# Shaping an antibody Fv against an SRPBCC domain protein

An arginine in the middle of a long loop marks this site on an SRPBCC domain-containing protein from an Acidimicrobiales bacterium. Helices bearing aromatic and charged side chains complete the surface.

Target: MFDHPPVRTFRIFVDRINEWWDQRLHPEARTVLEAAPGGDFKQLWSSGGAFLATVAQVDAPYRLRLVGPLAIARPAHSVVEITFEPTPDGQGTVLVLHHECIGAVSPDTGATYERSWQDLIGRAFADRLRAG

Starting Fv: VH: EVQLVESGGGLVQPGGSLRLSCAASGFTYNNSWTNWVRQAPGKGLEWVANINDDGSDIYYVDSVRGRFTISRDNAKNSLYLQMNSLRAEDTAVYYCARTSTGGFLGPNFNLAYWGQGTLVTVSS VL: DIQMTQSPSTLSASVGDRVTITCRASQSIFHFLAWYQQKPRKAPKLLIYKASTLQSGVPSRFSGSGSGTEFTLTISSLQPDDFATYYCQQVFEVPYTFGGGTKVEIK

Computed backbone of the complex, before any changes:
């Protein structure tokens, strides 16, 4: 739960993603998210990059759906559904993230994803949003 | 518990060579990076090099590129720094340092775990 | 290469003082900044990452702020254990350069 309305929460999530997304595949990686249908979610660096997902649906400022491999080096496919639900007074946001993955996954995959999302959303994004 | 122990430091003449080792334990190899950081006596910290867990990507600071080689032997849980053509300015305590275990998208590159360091002295 | 400039280089303070250390980057590093504490003949210890996130086990009197090019480490009430040298490091792009350090000494 965050102390900003969905419009601001969504804009910082999307427009400032490179400022808070701190899990990087490469020491030079920059994170890019083009929040439009068919837009890229990827990391880029001087010698290359990694595709993470395509934006399958965006209903700004309330919903973002990503589909793709998330740079997993095994044959796997994910859907990540993120909703920015207003609190009853409209001054806050409940961010709900649902991640489904199929394919060549290990018994530890769910716990690894949960830890990663907790660090990215619960710490990195939360701290960036609080800083304004 | 992650532990890192450096060894192989000592006295060497300019132009000489040394091989530093970093013995690592208490973690699973998974999308993390291990680094060498040095500190000249009475001076600040200088990042030197890093390598990812499978050895496929390696970076060096310019002042050591071509002279130092970072490598690893995961079967022995060991990281190495081969230092050739040593100069007086390479005199430092050399630390082995490691990022936290990365998520499915890699680490945050902050140095969460450090060894206690090994002293390299380059002197006539 | 991104240059990291710390100030002051040395700071004298008493137990209970509020201490502020500044770090400036030569270009934007957004929030990709870490703070380390180092005591004599010891390895550095990570205090803060992502400019403002406290590492597990670090006392709450430590805090970090800033983004872009200007960053601050604050110790709200200095304790005897806090007399040490503090370094910032950018982790935005290699080489991951450190600031020159700030030595916090007893006044």
């Amino acid at each position: 739960m965050f102390d900003h309305p969905p419009v601001r929460t969504f804009r910082i999530f999307v427009d400032r993603i490179n400022e808070w997304w701190d899990q990087r595949l490469h020491p030079e990686a920059r994170t890019v998210l083009e929040a439009a249908p068919g837009g890229d979610f990827k990391q880029l660096w001087s010698s290359g990059g990694a595709f993470l997902a395509t934006v399958a649906q965006v209903d700004a400022p309330y919903r973002l759906r990503l589909v793709g491999p998330l740079a997993i080096a095994r044959p796997a496919h994910s859907v990540v559904e993120i909703t920015f639900e207003p609190t009853p007074d409209g001054q806050g946001t409940v961010l709900v993230l649902h991640h489904e993955c199929i394919g060549a996954v290990s018994p530890d995959t769910g716990a690894t994803y949960e830890r990663s999302w907790q660090d990215l959303i619960g710490r990195a994004f939360a701290d960036r949003l609080r800083a304004g | 518990e992650v532990q890192l122990v450096e060894s192989g430091g000592g006295l060497v003449q300019p132009g000489g060579s040394l091989r530093l080792s970093c013995a690592a334990s208490g973690f699973t190899y998974n999308n993390s990076w291990t680094n060498w950081v040095r500190q000249a006596p009475g001076k600040g910290l200088e990042w030197v090099a890093n390598i990812n867990d499978d050895g496929s990507d390696i970076y060096y600071v310019d002042s050591v590129r071509g002279r130092f080689t970072i490598s690893r032997d995961n079967a022995k849980n060991s990281l190495y720094l081969q230092m050739n053509s040593l100069r007086a300015e390479d005199t430092a305590v050399y630390y082995c340092a490691r990022t936290s275990t990365g998520g499915f998208l890699g680490p945050n590159f902050n140095l969460a775990y450090w060894g206690q360091g090994t002293l390299v002295t380059v002197s006539s | 290469d991104i240059q990291m400039t710390q100030s002051p280089s040395t700071l004298s303070a008493s137990v209970g003082d509020r201490v502020t250390i500044t770090c400036r980057a030569s270009q934007s590093i957004f929030h990709f900044l870490a703070w380390y504490q180092q005591k004599p003949r010891k390895a550095p210890k990570l205090l803060i990452y992502k400019a403002s996130t406290l590492q597990s086990g670090v006392p709450s009197r430590f805090s970090g702020s800033g983004s872009g090019t200007e960053f601050t480490l604050t110790i709200s009430s200095l304790q005897p254990d806090d007399f040490a040298t503090y370094y910032c490091q950018q982790v935005f792009e290699v080489p991951y350069t450190f600031g020159g350090g700030t030595k916090v000494e007893i006044k």

All structures and binding outcomes here are predictions, with no measured affinities behind them. Fv residues are marked heavy or light and numbered sequentially along each chain; unmarked residues are the target's. The starting Fv, which had no reliable modelled pose, served as the first lead.

## 1. Heavy F109I

Heavy F109I underperformed the starting Fv in silico. Neither version of this CDR-H3 position gave a dependable complex, so contacts could not explain the loss.

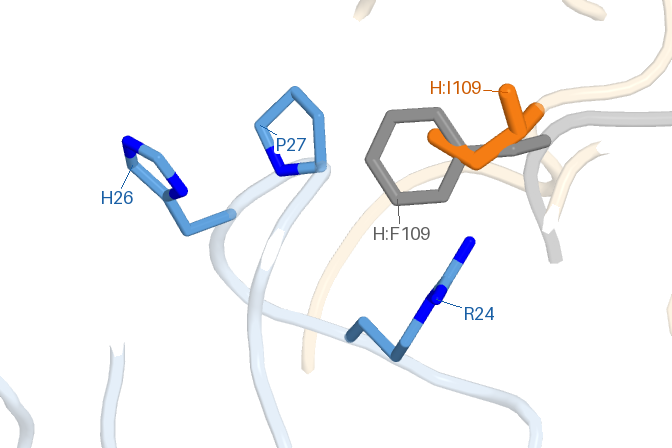
Heavy F109I near Arg24, His26 and Pro27, with the old side chain gray, the new one orange and target residues blue. The close-ups each come from a single predicted structure, whose polar contacts are dashed; only those that persist from model to model count as bonds in the text.

## 2. Light F32R and F92W

Light F32R and F92W brought a predicted gain and became the current lead. A defined pose emerged. In CDR-L1, light Arg32 formed a salt bridge with Asp22 and hydrogen-bonded to the backbone of Asn18, Glu19 and Trp21. In CDR-L3, light Trp92 lay against Asn18, Arg24 and Arg30, its backbone bonding to Arg24. Either substitution could have contributed.

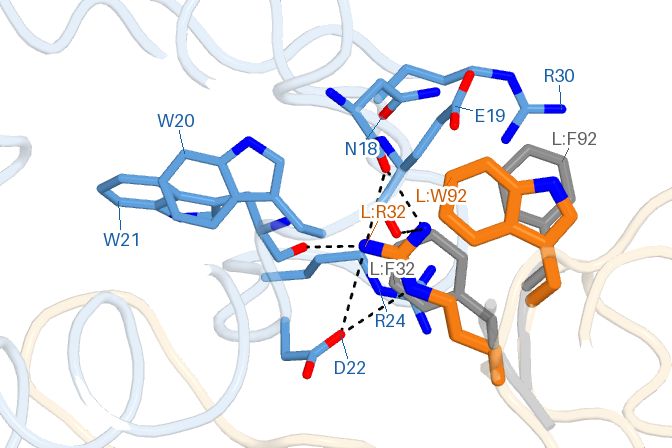
Light F32R and F92W with Asn18, Glu19, Trp21, Asp22, Arg24 and Arg30.

## 3. Heavy F109S and light K50E

With heavy F109S and light K50E, predicted affinity fell sharply and the pose became unreliable. Heavy Phe109 had covered Arg24, His26 and Pro27, while light Lys50 in CDR-L2 had formed salt bridges with Asp22 and Asp119. Lost packing and an acid facing acids were both plausible causes.

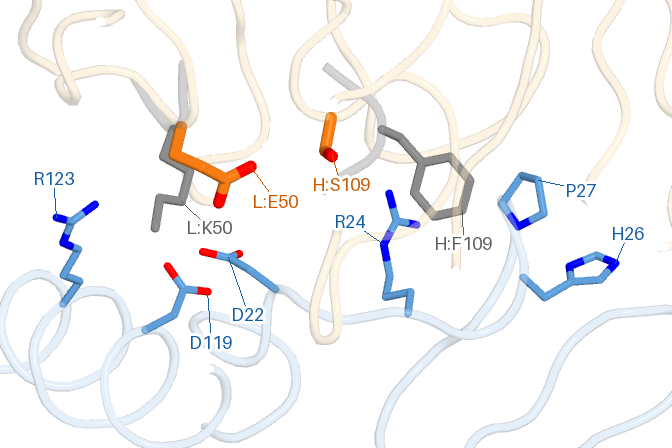
Heavy F109S and light K50E laid onto the earlier pose, near Asp22, Arg24, His26, Pro27 and Asp119.

## 4. Heavy P107F

Heavy P107F outperformed the current lead in silico and replaced it. This CDR-H3 position kept its backbone hydrogen bond with Arg24. Nearby, heavy Leu105 traded backbone bonds with Arg24 and Leu25 for one to Gln23 and reached Leu70. Removing proline's constraint may have let the loop settle differently.

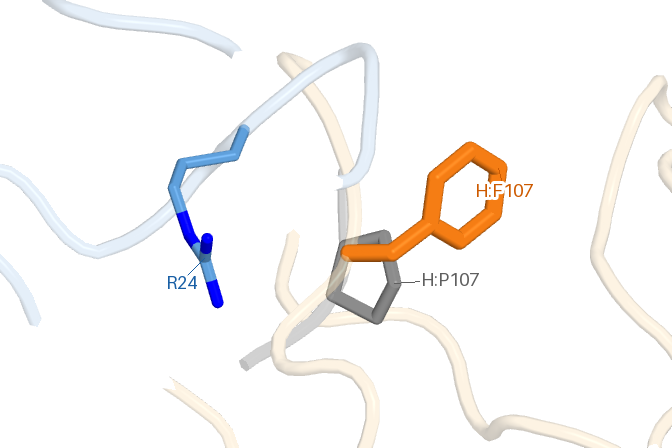
Heavy P107F beside Arg24.

## 5. Heavy L105F and light S52K

After heavy L105F and light S52K, the modelled interaction got stronger, and both were kept. Heavy Phe105 retained leucine's contacts with Trp21, Gln23 and Leu70 and added Tyr113, Ser116, Trp117 and Leu120. Light position 52 went from grazing Asp127 to no lasting contact. A better-filled hydrophobic pocket was the likelier explanation, though neither substitution was tested alone.

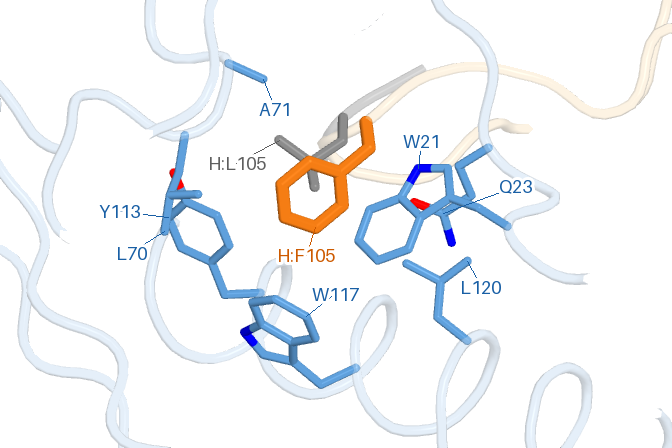
Heavy L105F among Trp21, Gln23, Leu70, Tyr113, Trp117 and Leu120.

## 6. Light V91T

Light V91T left predicted affinity essentially unchanged and was not adopted. Both residues bonded to Arg24 through their backbone, which may explain why a similarly shaped side chain was tolerated. A new hydrogen bond from light Thr53 to Arg123 brought no evident benefit.

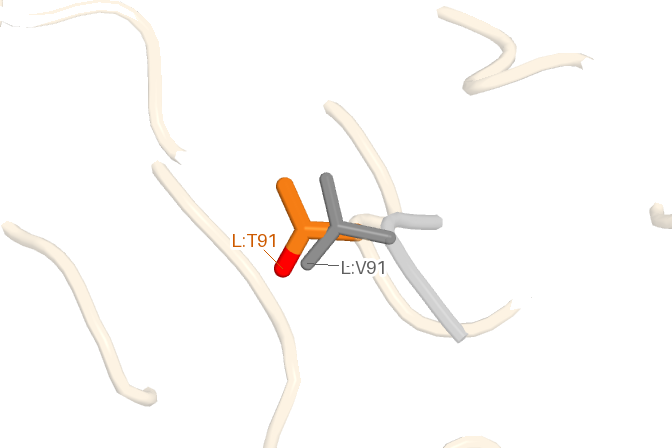
Light V91T, with no target residue close enough to be drawn.

## 7. Light V94L

Predicted affinity rose with light V94L, which joined the current lead. This CDR-L3 side chain shifted from Glu28 to Pro27, whose nonpolar ring probably suited it better. The gain came even though light Trp92 lost its backbone bond to Arg24.

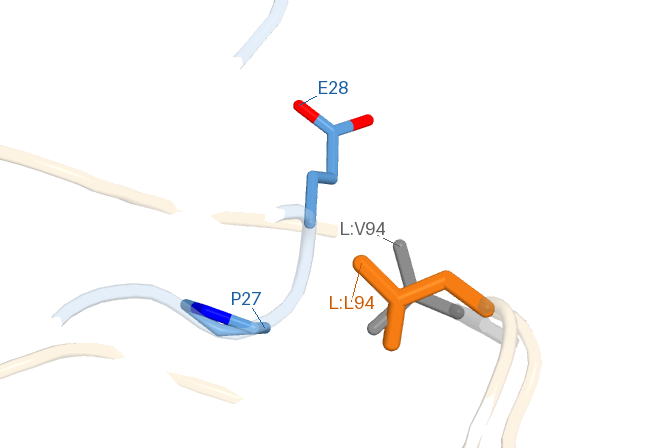
Light V94L near Pro27 and Glu28.

## 8. Heavy G103Q and F105R

Heavy G103Q and F105R produced a large predicted loss. Heavy Arg105 gave up phenylalanine's pocket contacts and met only Ala73. Heavy Gln103 touched Thr112, and heavy Gly102 and Phe104 lost their backbone bonds to Gln23. A charge probably suited the pocket poorly, although replacing glycine may also have hurt.

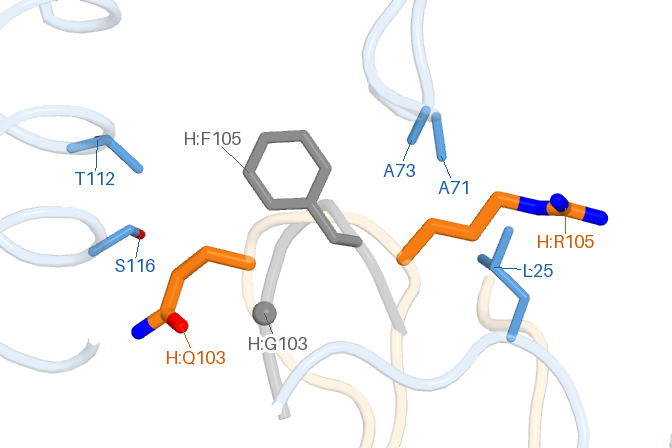
Heavy G103Q and F105R near Leu25, Ala73, Thr112 and Ser116, with the old binder laid onto the new pose.

## 9. Light L94W and Y96V

Combining light L94W and Y96V made the modelled interaction much weaker, leaving no trustworthy pose. Both original residues had rested on Pro27, and light Tyr96 had hydrogen-bonded to its backbone. Crowding by tryptophan, a gap left by valine, or both could have been responsible.

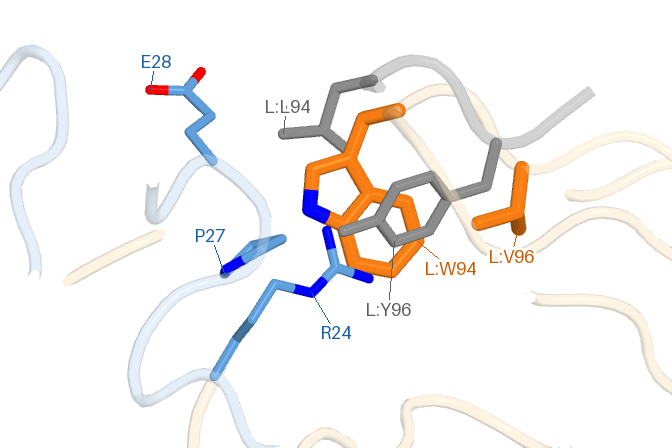
Light L94W and Y96V near Arg24, Pro27 and Glu28.

## 10. Heavy G103L and light R32K

The variant with heavy G103L and light R32K underperformed badly in silico. Light Lys32 kept the backbone bond to Glu19 but lost those to Asn18 and Trp21 and the Asp22 salt bridge, suggesting that charge alone could not replace arginine's branched hydrogen-bond donor. Heavy Leu103 reached Gln23 and Asp119, but its neighbours again lost their bonds to Gln23, so it may have shared the blame.

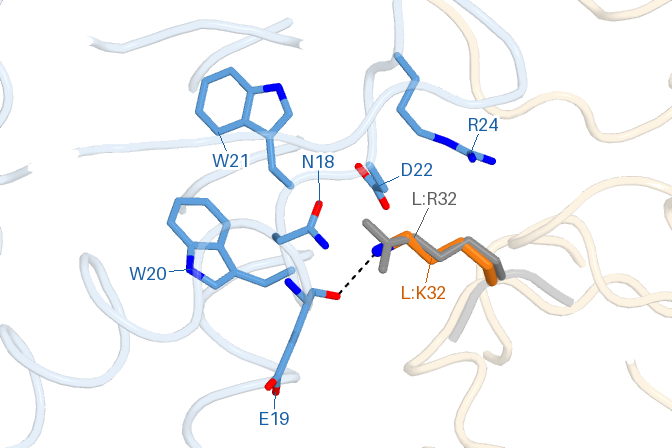
Light R32K near Asn18, Glu19, Trp21 and Asp22.

## 11. Heavy N50F

Heavy N50F sent predicted affinity steeply down. In CDR-H2, asparagine had only skimmed Pro27, whereas phenylalanine pressed against it. However, heavy Gly102 and Phe105 lost contacts with Gln23, and light His31 left Trp20. The added bulk may have displaced the wider interface.

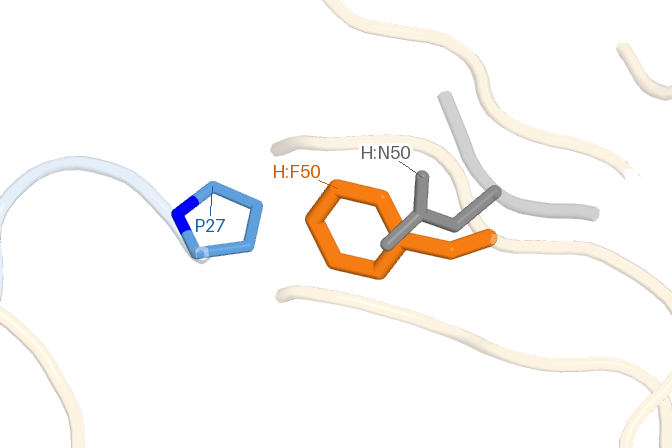
Heavy N50F beside Pro27.

## 12. Heavy G106S and light V91A

For heavy G106S with light V91A, the predicted loss was large. Light Ala91 preserved the backbone bond to Arg24. Heavy Gly106 had brushed Gln23, Arg24 and Leu25; serine brushed only Gln23, and heavy Gly102 and Phe104 lost their bonds to it. CDR-H3 may have needed glycine's flexibility, but the substitutions were not separated.

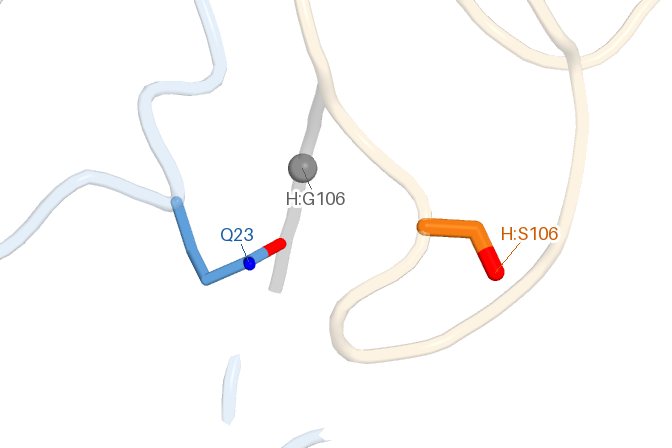
Heavy G106S near Gln23, with the old binder laid onto the new pose.

## 13. Heavy F109Q

On its own, heavy F109Q greatly weakened the modelled interaction. Glutamine held on to Arg24 but lost His26 and Pro27. Heavy Phe107 moved against these residues without rescuing the result, implying that this patch needed a nonpolar ring from heavy position 109 itself.

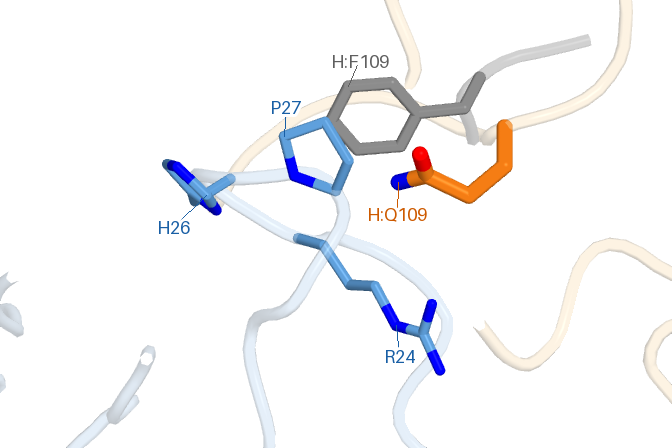
Heavy F109Q with Arg24, His26 and Pro27.

## 14. Heavy F109K and light R32F

Predicted affinity dropped heavily with heavy F109K and light R32F, and no dependable pose remained. The pair removed both the ring over His26 and Pro27 and the arginine paired with Asp22. Placing lysine near Arg24 may have added repulsion.

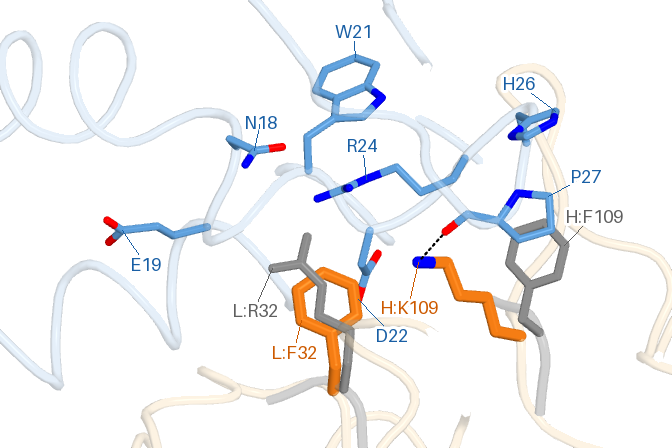
Heavy F109K and light R32F near Asn18, Glu19, Asp22, Arg24, His26 and Pro27.

## 15. Light R32Y

Light R32Y fell far short of the current lead in silico. Tyrosine bonded to the Trp21 backbone and touched Asp22 and Arg24, but lost the salt bridge and the bonds to Asn18 and Glu19. Light Lys50 paired with Asp22 instead, without making up the loss. Arginine's polar network apparently outweighed the cost of sitting near the like-charged Arg24.

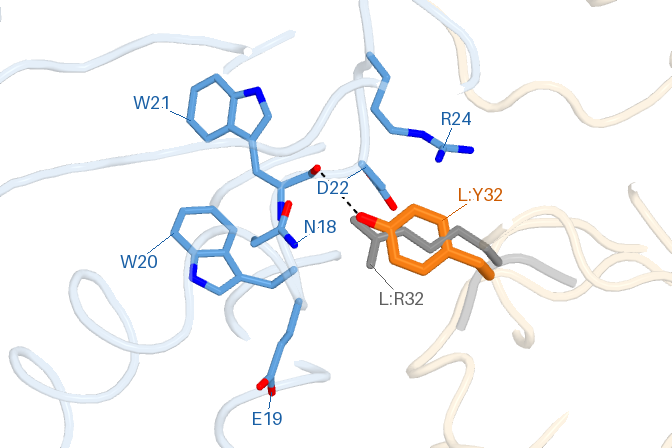
Light R32Y near Asn18, Glu19, Trp21, Asp22 and Arg24.

## 16. Heavy G106A and F109Y

Heavy G106A and F109Y gave a severe predicted loss and no reliable complex. They added only a methyl and a hydroxyl, both facing the Gln23–Pro27 stretch. That suggested little spare room, though the effect could not be assigned to either.

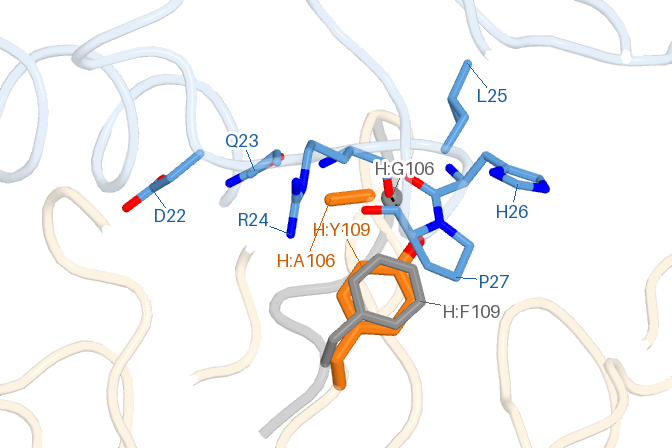
Heavy G106A and F109Y along the loop from Asp22 to Pro27.

## 17. Light F30Y and Y96Q

With light F30Y and Y96Q, predicted affinity held about level, and the current lead stayed. Light Tyr30 rested on Glu19 as phenylalanine had. Light Gln96 lost tyrosine's hydrogen bond and most of its contact with Pro27, while light His31 gained a bond to the Glu19 backbone. Light Tyr96 therefore seemed replaceable, at least in this pairing.

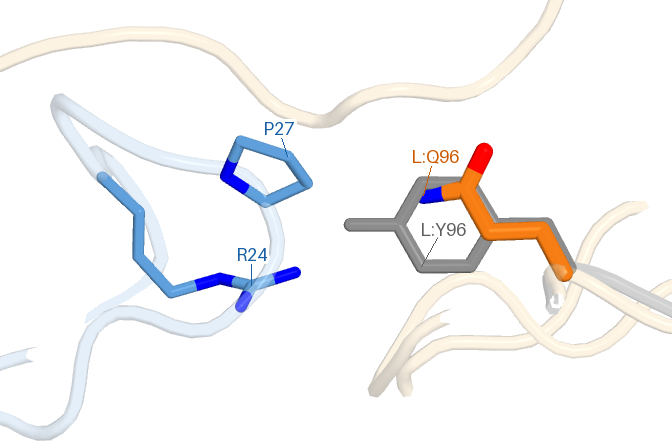
Light Y96Q near Arg24 and Pro27.

## What the target favors

The best design came from trial 7 and carried heavy L105F and P107F with light F32R, S52K, F92W and V94L. It far outperformed the start in silico and had a confidently modelled interface.

Final Fv: VH: EVQLVESGGGLVQPGGSLRLSCAASGFTYNNSWTNWVRQAPGKGLEWVANINDDGSDIYYVDSVRGRFTISRDNAKNSLYLQMNSLRAEDTAVYYCARTSTGGFFGFNFNLAYWGQGTLVTVSS VL: DIQMTQSPSTLSASVGDRVTITCRASQSIFHRLAWYQQKPRKAPKLLIYKAKTLQSGVPSRFSGSGSGTEFTLTISSLQPDDFATYYCQQVWELPYTFGGGTKVEIK

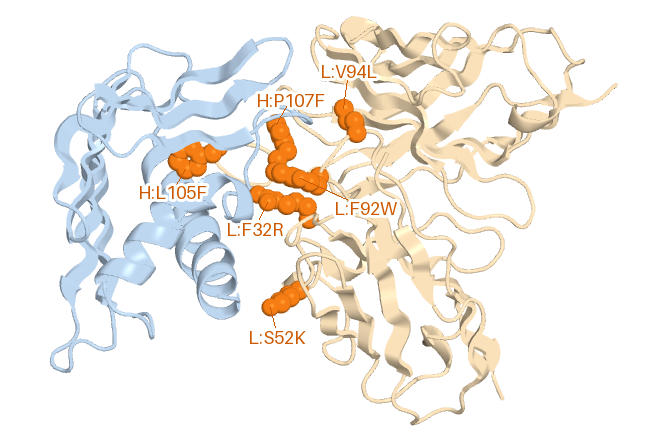
The final complex, with the target pale blue, the binder pale orange and side chains that differ from the start as orange spheres.

The predictions favor a binder that grips the Trp21–Glu28 loop from both chains. Single substitutions best supported arginine at light 32, facing Asp22 and the neighbouring backbone, and phenylalanine at heavy 109, covering Arg24, His26 and Pro27. They also favored leucine at light 94 against Pro27, and phenylalanine over proline at heavy 107.

Paired substitutions suggested phenylalanine at heavy 105 for the pocket lined by Trp21, Leu70, Tyr113, Trp117 and Leu120, tryptophan at light 92 against Asn18 and Arg24, and lysine at light 50 near Asp119.

The models argue against bulk at heavy 50 and polar replacements at heavy 109. Less conclusively, they discourage charge at heavy 105, an acid at light 50, and replacing the glycines at heavy 103 and 106, which probably help CDR-H3 lay its backbone along Gln23 and Arg24.